# Reading a minibinder interface on a glycine cleavage H protein

The target is probable glycine cleavage system H protein 1 from Sulfolobus acidocaldarius.

Target sequence: MSVVIDGKYLILKDRHYTETDEWILINGNIATVGITDYAQKKLKDIVGIELPQVGREVTIGEQVAVVESVKAAADIFSPLSGSVLEVNKELQSSPETINKDPYGRGWIFKLKIKDEKEVSKLLNFEQYIISIKQREGI

Starting minibinder sequence: PSREGVERAKRILKRFARYAPNEDRFPYFVYVANKLKEEVGMSDEILREILKEALKEARNPLFKRKLEEYIKQ

Computed backbone of the complex, before any changes:
């Protein structure tokens, strides 16, 4: 239930994506958000994260978190408007979990979705594959 | 080395030390410290000063002891 691009970048078919390399898994009115295998590979060793406060109200496109790697910091943007319901506190002590399991245990935060119509603005896996191929010149 | 790079390395290592739950994190801390040294182009002396700052943040007593012993080398 996945695709591998260029023998390297894993993309799952069961979730939505953004052009800024967030993935979104929706269950009812709750969105779980993380960064893709592509993003974590580009960042390399992830050594820190700034998590949002639970209860924070965010709008689509707003900066919500920051991932720190040895090479760079990357902003994480909210893919949907909503309120921060939960954060993955294990990333405080083990941020490299994002490198090891970006689609599973490496989830970053959960939103209570405010506007379900925004879901239609997200990329499906086929659109995300196209976005990556364009960036990689494949 | 750039001031921004040194400040970023300091932030990273201090945060790592603060949230390390036990001494099992210490080998990876050293790995990260050395990678940051390479990436930023820091001297051993600059890194040592950063490690002293990270020691102040360390919460776990066994991790703190390992870091203290490492700095003394």
């Amino acid at each position: 239930m996945s695709v591998v691009i260029d023998g390297k970048y894993l993309i799952l078919k069961d979730r939505h994506y953004t052009e800024t390399d967030e993935w979104i898994l929706i269950n009812g009115n709750i969105a779980t958000v993380g960064i893709t295998d592509y993003a974590q590979k580009k960042l390399k060793d992830i050594v820190g994260i700034e998590l949002p406060q639970v209860g924070r109200e965010v709008t689509i496109g707003e900066q919500v978190a920051v991932v720190e790697s040895v090479k760079a910091a990357a902003d994480i943007f909210s893919p949907l408007s909503g309120s921060v319901l939960e954060v993955n506190k294990e990333l405080q002590s083990s941020p490299e979990t994002i490198n090891k399991d970006p689609y599973g245990r490496g989830w970053i935060f959960k939103l209570k979705i405010k506007d379900e119509k925004e879901v239609s603005k997200l990329l499906n896996f086929e659109q995300y594959i196209i976005s990556i191929k364009q960036r990689e010149g494949i | 080395p750039s001031r921004e790079g040194v400040e970023r390395a300091k932030r990273i290592l201090k945060r790592f030390a603060r949230y390390a739950p036990n001494e099992d994190r210490f080998p990876y801390f050293v790995y990260v410290a050395n990678k940051l040294k390479e990436e930023v182009g820091m001297s051993d002396e600059i890194l040592r000063e950063i490690l002293k700052e990270a020691l102040k943040e360390a919460r776990n007593p066994l991790f703190k002891r390992k870091l203290e012993e490492y700095i003394k080398q």

All structures here are computer models, and every binding outcome is predicted from them rather than measured.

## The binder's first two helices

How does the starting design respond to Arg15→Val + Glu39→Phe?

Result: Predicted affinity is lower. The binder's Arg15 hydrogen bonds to the backbone of target Ile49, whereas the short, nonpolar valine keeps no steady contact. Phe39 still rests against target Lys71 but gives up glutamate's salt bridge to it and the contact with Val70. A new salt bridge from binder Arg8 to target Glu68 apparently does not compensate, and the starting design remains the current lead.

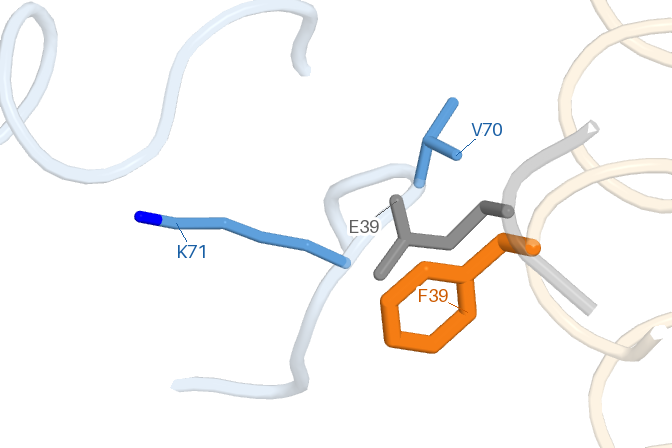
Glu39→Phe beside Val70 and Lys71, with the old side chain in gray, the new one in orange and target residues in blue. Only one of the repeated predictions is pictured each time, with dashes for its possible hydrogen bonds; only those that persist from model to model count as bonds in the text.

What follows from Ile12→Val + Arg25→His?

Result: This is a large predicted loss, and the variant cannot be docked with confidence. In the current lead, Ile12 lies against target Val47 and Glu68, while Arg25 binds the target's Ser93 backbone and pairs with Glu96. Both replacements are shorter and histidine is mostly uncharged, so either could undermine the fit.

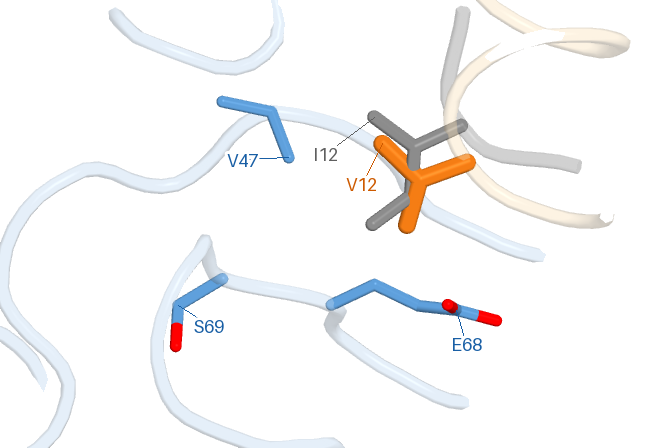
Ile12→Val with target Val47, Glu68 and Ser69.

How does Arg8→Met + Glu39→Lys compare with the current lead?

Result: The variant is expected to be a much weaker binder, with no reliable placement on the target. Arg8 donates hydrogen bonds to the backbone of target Ser69 and Val70, which methionine's side chain cannot do. Lys39 would also bring a positive charge toward target Lys71, the former partner of Glu39.

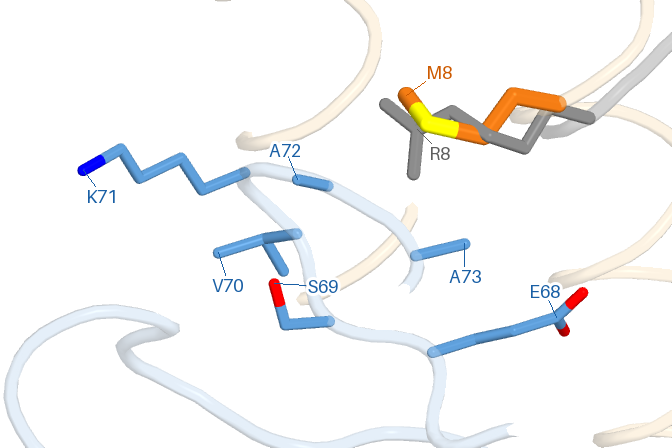
Arg8→Met with the target stretch from Glu68 to Ala73.

What is the effect of Arg8→Lys + Arg15→Leu?

Result: It comes out far behind in the prediction. Lys8 keeps the hydrogen bond to target Ser69 but not the one to Val70, suggesting that a single amino group cannot replace arginine's branched tip. Leu15 loses the bond to target Ile49 and finds no steady partner, and binder Tyr19 slips off target Ser93.

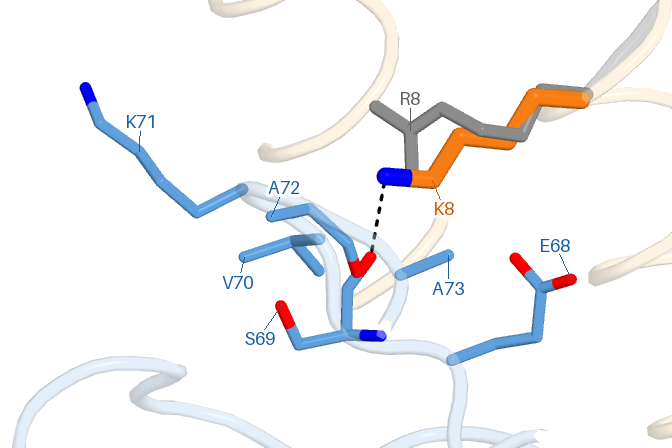
Arg8→Lys with target Ser69, Val70 and their neighbors.

Where does Arg25→Leu + Val32→Tyr leave the design?

Result: Predicted affinity is much lower, and the modeled complex is too uncertain to interpret. Leucine can supply neither of Arg25's polar links to target Ser93 and Glu96. Val32 sits against target Val47, where a bulky tyrosine may not fit.

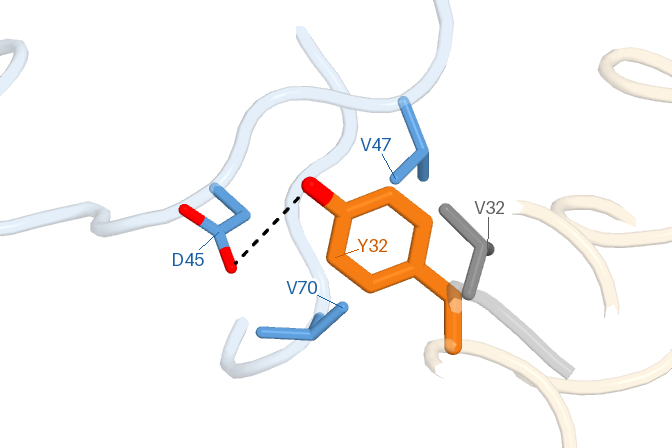
Val32→Tyr with target Asp45, Val47 and Val70.

## Around target Glu50, Gln92 and Asp45

How does the binder fare with Arg3→Glu + Tyr19→Arg?

Result: This is a predicted gain, and the variant becomes the current lead. Tyr19 lay against target Gln92 and Ser93. Arg19 keeps Gln92, hydrogen bonds to the Ile49 backbone and forms a salt bridge with Glu50. Binder Arg8 adds links to target Glu68 and Ala72, although Arg15 loses its Ile49 bond and Glu39 its salt bridge to Lys71. Position 3 has no steady contact either way, making Arg19 the likelier contributor, though it is not tested alone.

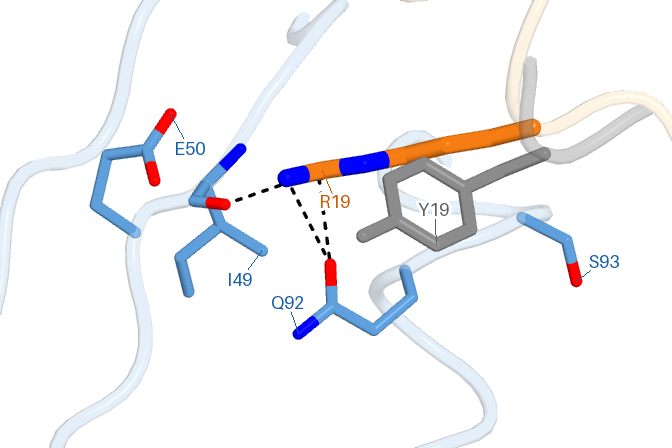
Tyr19→Arg with target Ile49, Glu50, Gln92 and Ser93.

What happens with Pro21→Ile + Tyr31→Phe?

Result: Predicted affinity is about the same, so the current lead stays. Ile21 touches target Ser93 just as proline does. Phe31 remains against target Asp45 but lacks the hydroxyl that hydrogen bonded to it. Binder Tyr28 gains a bond to the target's Ile46 backbone, while Arg8 loses its packing against Ala72. The hydroxyl may be dispensable, or these changes may cancel.

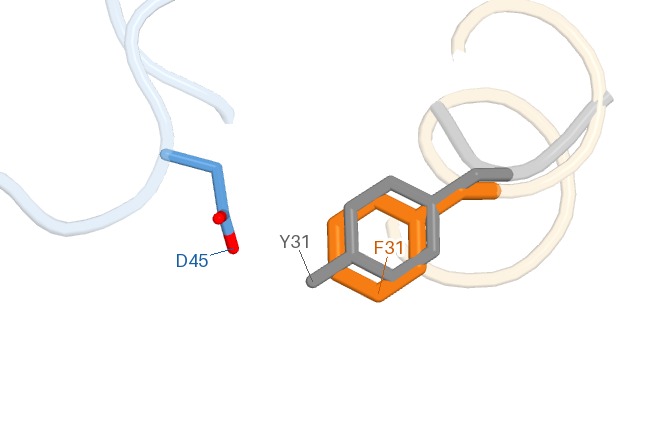
Tyr31→Phe beside target Asp45.

What does the prediction say about Arg15→Trp + Glu39→Leu?

Result: It shows a large loss. In the current lead, Arg15 forms salt bridges with target Glu50 and Glu68; the uncharged tryptophan instead lies against Gly48. Binder Arg19 also loses its hold on target Ile49 and Gln92. Leu39 reaches target Val70, which glutamate only grazes, and binder Tyr28 bonds to target Ile46. These additions seem a poor trade for the disrupted arginines.

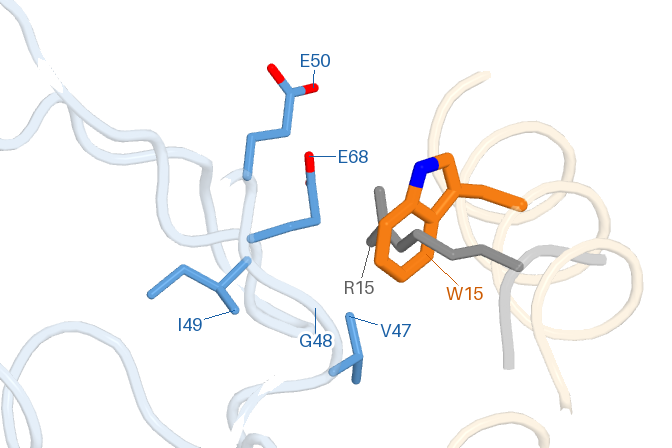
Arg15→Trp with target Gly48, Glu50 and Glu68.

How does Arg19→Tyr + Pro21→Gly affect the design?

Result: The variant comes out behind in the prediction. Restoring tyrosine keeps the contact with target Gln92 but removes the links to Ile49 and Glu50. Gly21 no longer holds target Ser93 and may loosen the binder's loop. The salt bridge from binder Arg8 to target Glu68 also disappears.

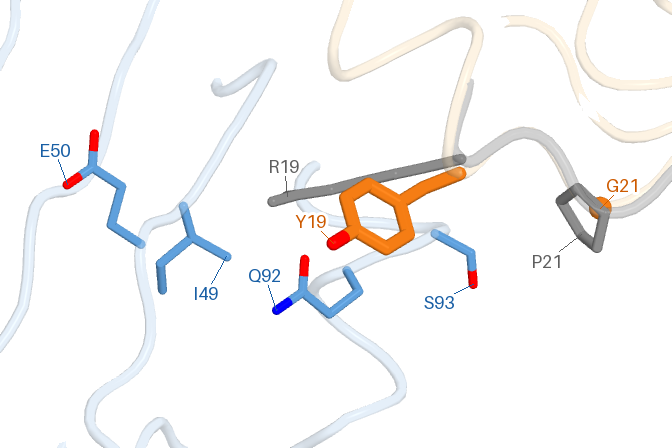
Arg19→Tyr + Pro21→Gly with target Ile49, Glu50, Gln92 and Ser93.

What comes of Arg11→Tyr + Arg19→Gln?

Result: A weaker binder is expected. Tyr11 only brushes target Glu68, with which Arg11 forms a salt bridge. Gln19 loses target Ile49 and Glu50 and scarcely reaches Gln92. Both mutations remove positive charge facing a glutamate, a plausible shared cause.

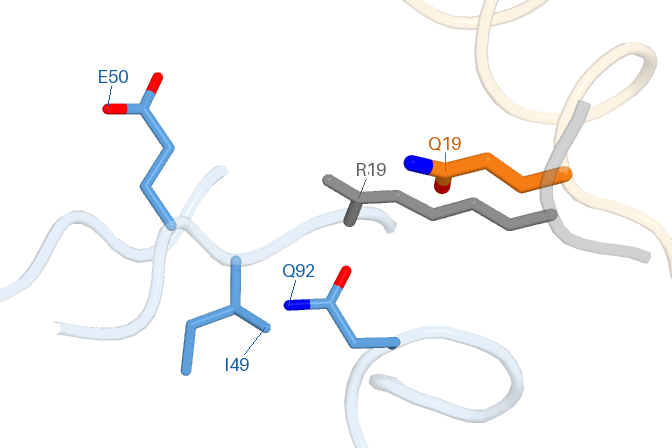
Arg19→Gln with target Ile49, Glu50 and Gln92.

## The second helix and beyond

How does Tyr28→Arg + Glu39→Trp measure up?

Result: Predicted affinity is higher, and both mutations are carried into the current lead. Arg28 keeps tyrosine's contact with target Glu96 and adds a salt bridge to Asp45. Trp39 settles against target Val70 and Lys71, offering a broad nonpolar face where glutamate made little contact. Binder Arg8 also gains packing against target Glu68. Either mutation could contribute, but earlier variants containing Phe39 or Leu39 fell behind, so a nonpolar residue here is no guarantee.

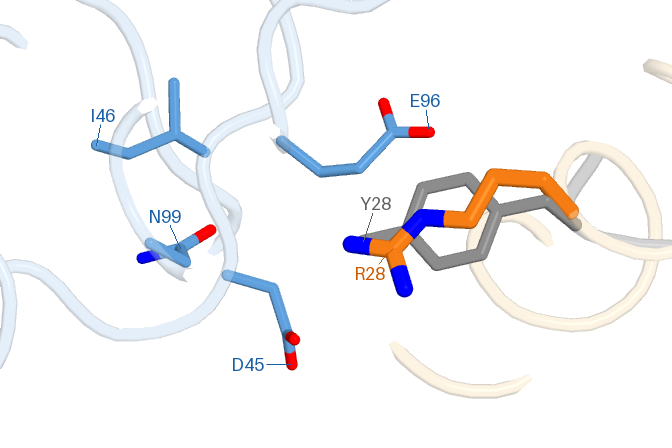
Tyr28→Arg with target Asp45, Ile46, Glu96 and Asn99.

What is the outcome of Met42→Phe + Leu62→Gly?

Result: The variant comes out ahead in the prediction and takes over as the current lead. Neither position 42, in a binder loop, nor position 62, in its fourth helix, touches the target steadily before or after. The contacts do not explain the gain.

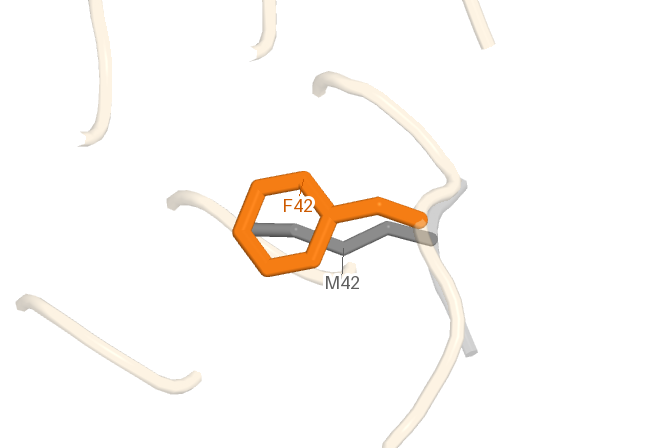
Met42→Phe, with no target residue close enough to be drawn.

## Facing target Val47, Glu68 and Glu96

How does Ile12→Phe + Lys35→Glu change the picture?

Result: Predicted affinity is far lower. Phe12 still contacts target Val47 and Glu68, but binder Arg8 loses Glu68 and Arg15 loses Glu50, perhaps because the larger ring displaces them. Lys35 lay against target Val70, whereas Glu35 sits near the like charge of Asp45. Crowding and repulsion are both plausible.

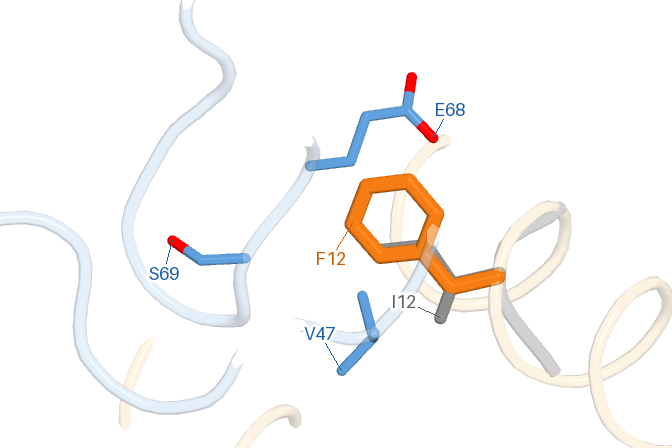
Ile12→Phe with target Val47, Glu68 and Ser69.

What does Arg19→Glu + Arg28→Lys do?

Result: The pair gives a predicted loss. Glu19 drops the links to target Ile49 and Glu50 and only skims Gln92 and Ser93, while binder Arg15 loses Glu50 too. Lys28 stays against target Glu96 but misses the salt bridge to Asp45, suggesting that arginine's reach matters as well as its charge.

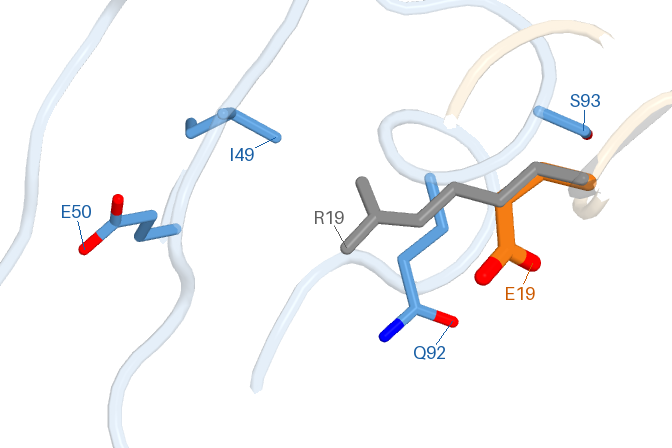
Arg19→Glu with target Ile49, Glu50, Gln92 and Ser93.

How does a variant with Arg28→Leu + Leu36→Phe perform?

Result: It is expected to be a far weaker binder, and no dependable binding arrangement emerges. Leucine cannot reproduce Arg28's salt bridge to target Asp45. Phenylalanine may be too bulky where Leu36 meets target Val70, but without a trustworthy model these remain guesses.

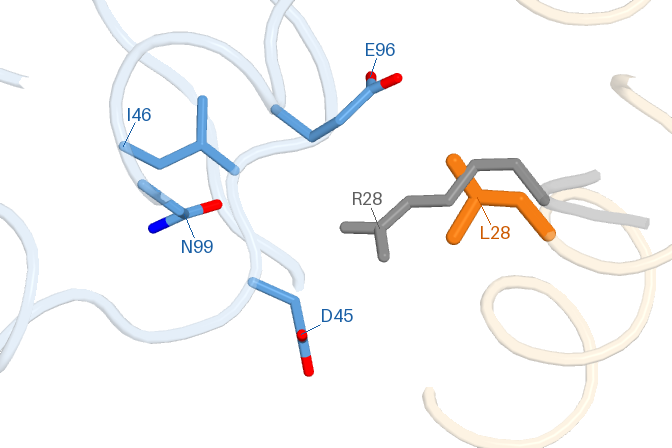
Arg28→Leu with target Asp45, Ile46, Glu96 and Asn99.

What does the model make of Arg11→Tyr + Leu36→Val?

Result: The variant falls far behind in the prediction. Tyr11 exchanges the salt bridge to target Glu68 for a hydrogen bond to Glu50, and binder Arg8 and Ile12 lose Glu68 as well. The smaller Val36 still touches target Val70. Both variants containing Tyr11 fare poorly, which suggests that holding Glu68 matters, though the valine may share the blame.

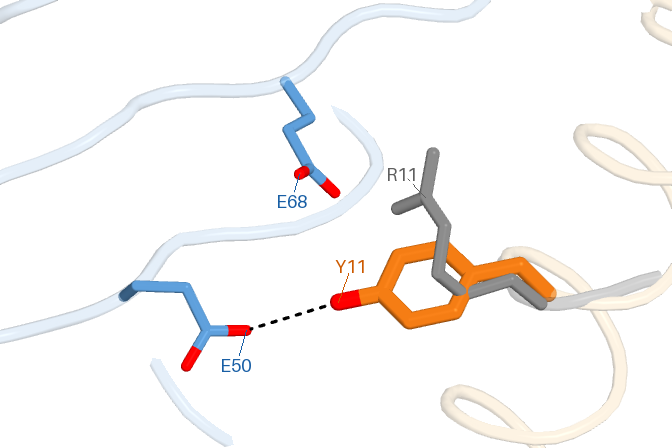
Arg11→Tyr with target Glu50 and Glu68.

What is predicted for Arg25→Lys + Val32→Ala?

Result: Predicted affinity is much lower, and the binder's position on the target is uncertain. In the current lead, Arg25 bonds to the target's Ser93 backbone, lies against Ser94 and pairs with Glu96. Lysine keeps the charge but may not span these partners, and alanine could leave a gap where Val32 meets target Val47.

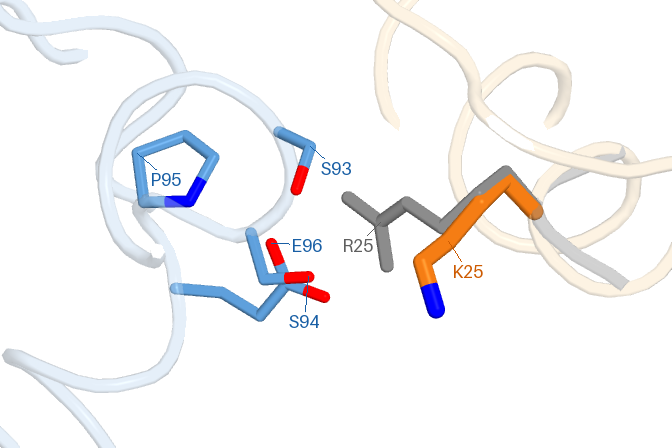
Arg25→Lys with target Ser93, Ser94, Pro95 and Glu96, the variant laid onto the earlier design's pose.

## What this target wants from a binder

The best design carries Arg3→Glu + Tyr19→Arg + Tyr28→Arg + Glu39→Trp + Met42→Phe + Leu62→Gly. Its predicted affinity is much higher than the starting design's, and its interface is modeled with confidence.

Final sequence: PSEEGVERAKRILKRFARRAPNEDRFPRFVYVANKLKEWVGFSDEILREILKEALKEARNPGFKRKLEEYIKQ

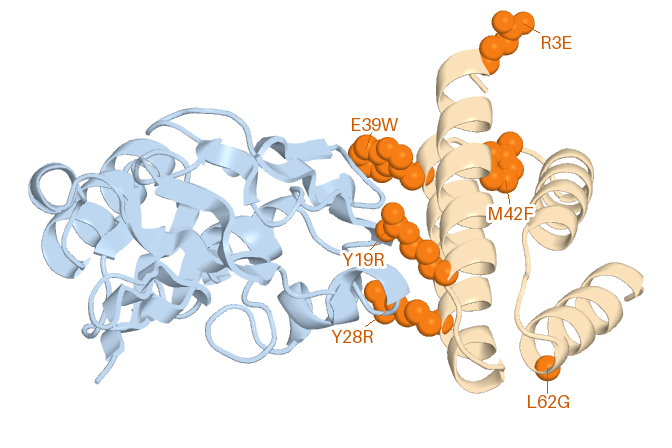
The whole final complex, with the target in pale blue, the binder in pale orange and side chains that differ from the start as orange spheres.

The predictions favor binder arginines that meet the target's acidic side chains and exposed backbone. On the first helix, Arg8, Arg11 and Arg15 converge on target Glu68, while Arg15 and Arg19 engage Glu50. Arg8 also bonds to the backbone of target Ser69, Val70 and Ala72, and Arg19 to that of Ile49. On the second helix, Arg25 holds target Ser93 and Glu96, and Arg28 pairs with Asp45.

Alongside these, the predictions favor closely fitted nonpolar contacts: binder Ile12 and Val32 against target Val47, and Leu36, the stem of Lys35 and the ring of Trp39 against Val70. Binder positions 21 and 31 appear more tolerant, accepting isoleucine and phenylalanine together.

The models argue against replacing the interface arginines, even with lysine, resizing binder residues 12, 32 or 36, or placing negative charge near target Asp45 or Glu50. Because every mutation was tested with a partner, these preferences are inferred from patterns across the variants.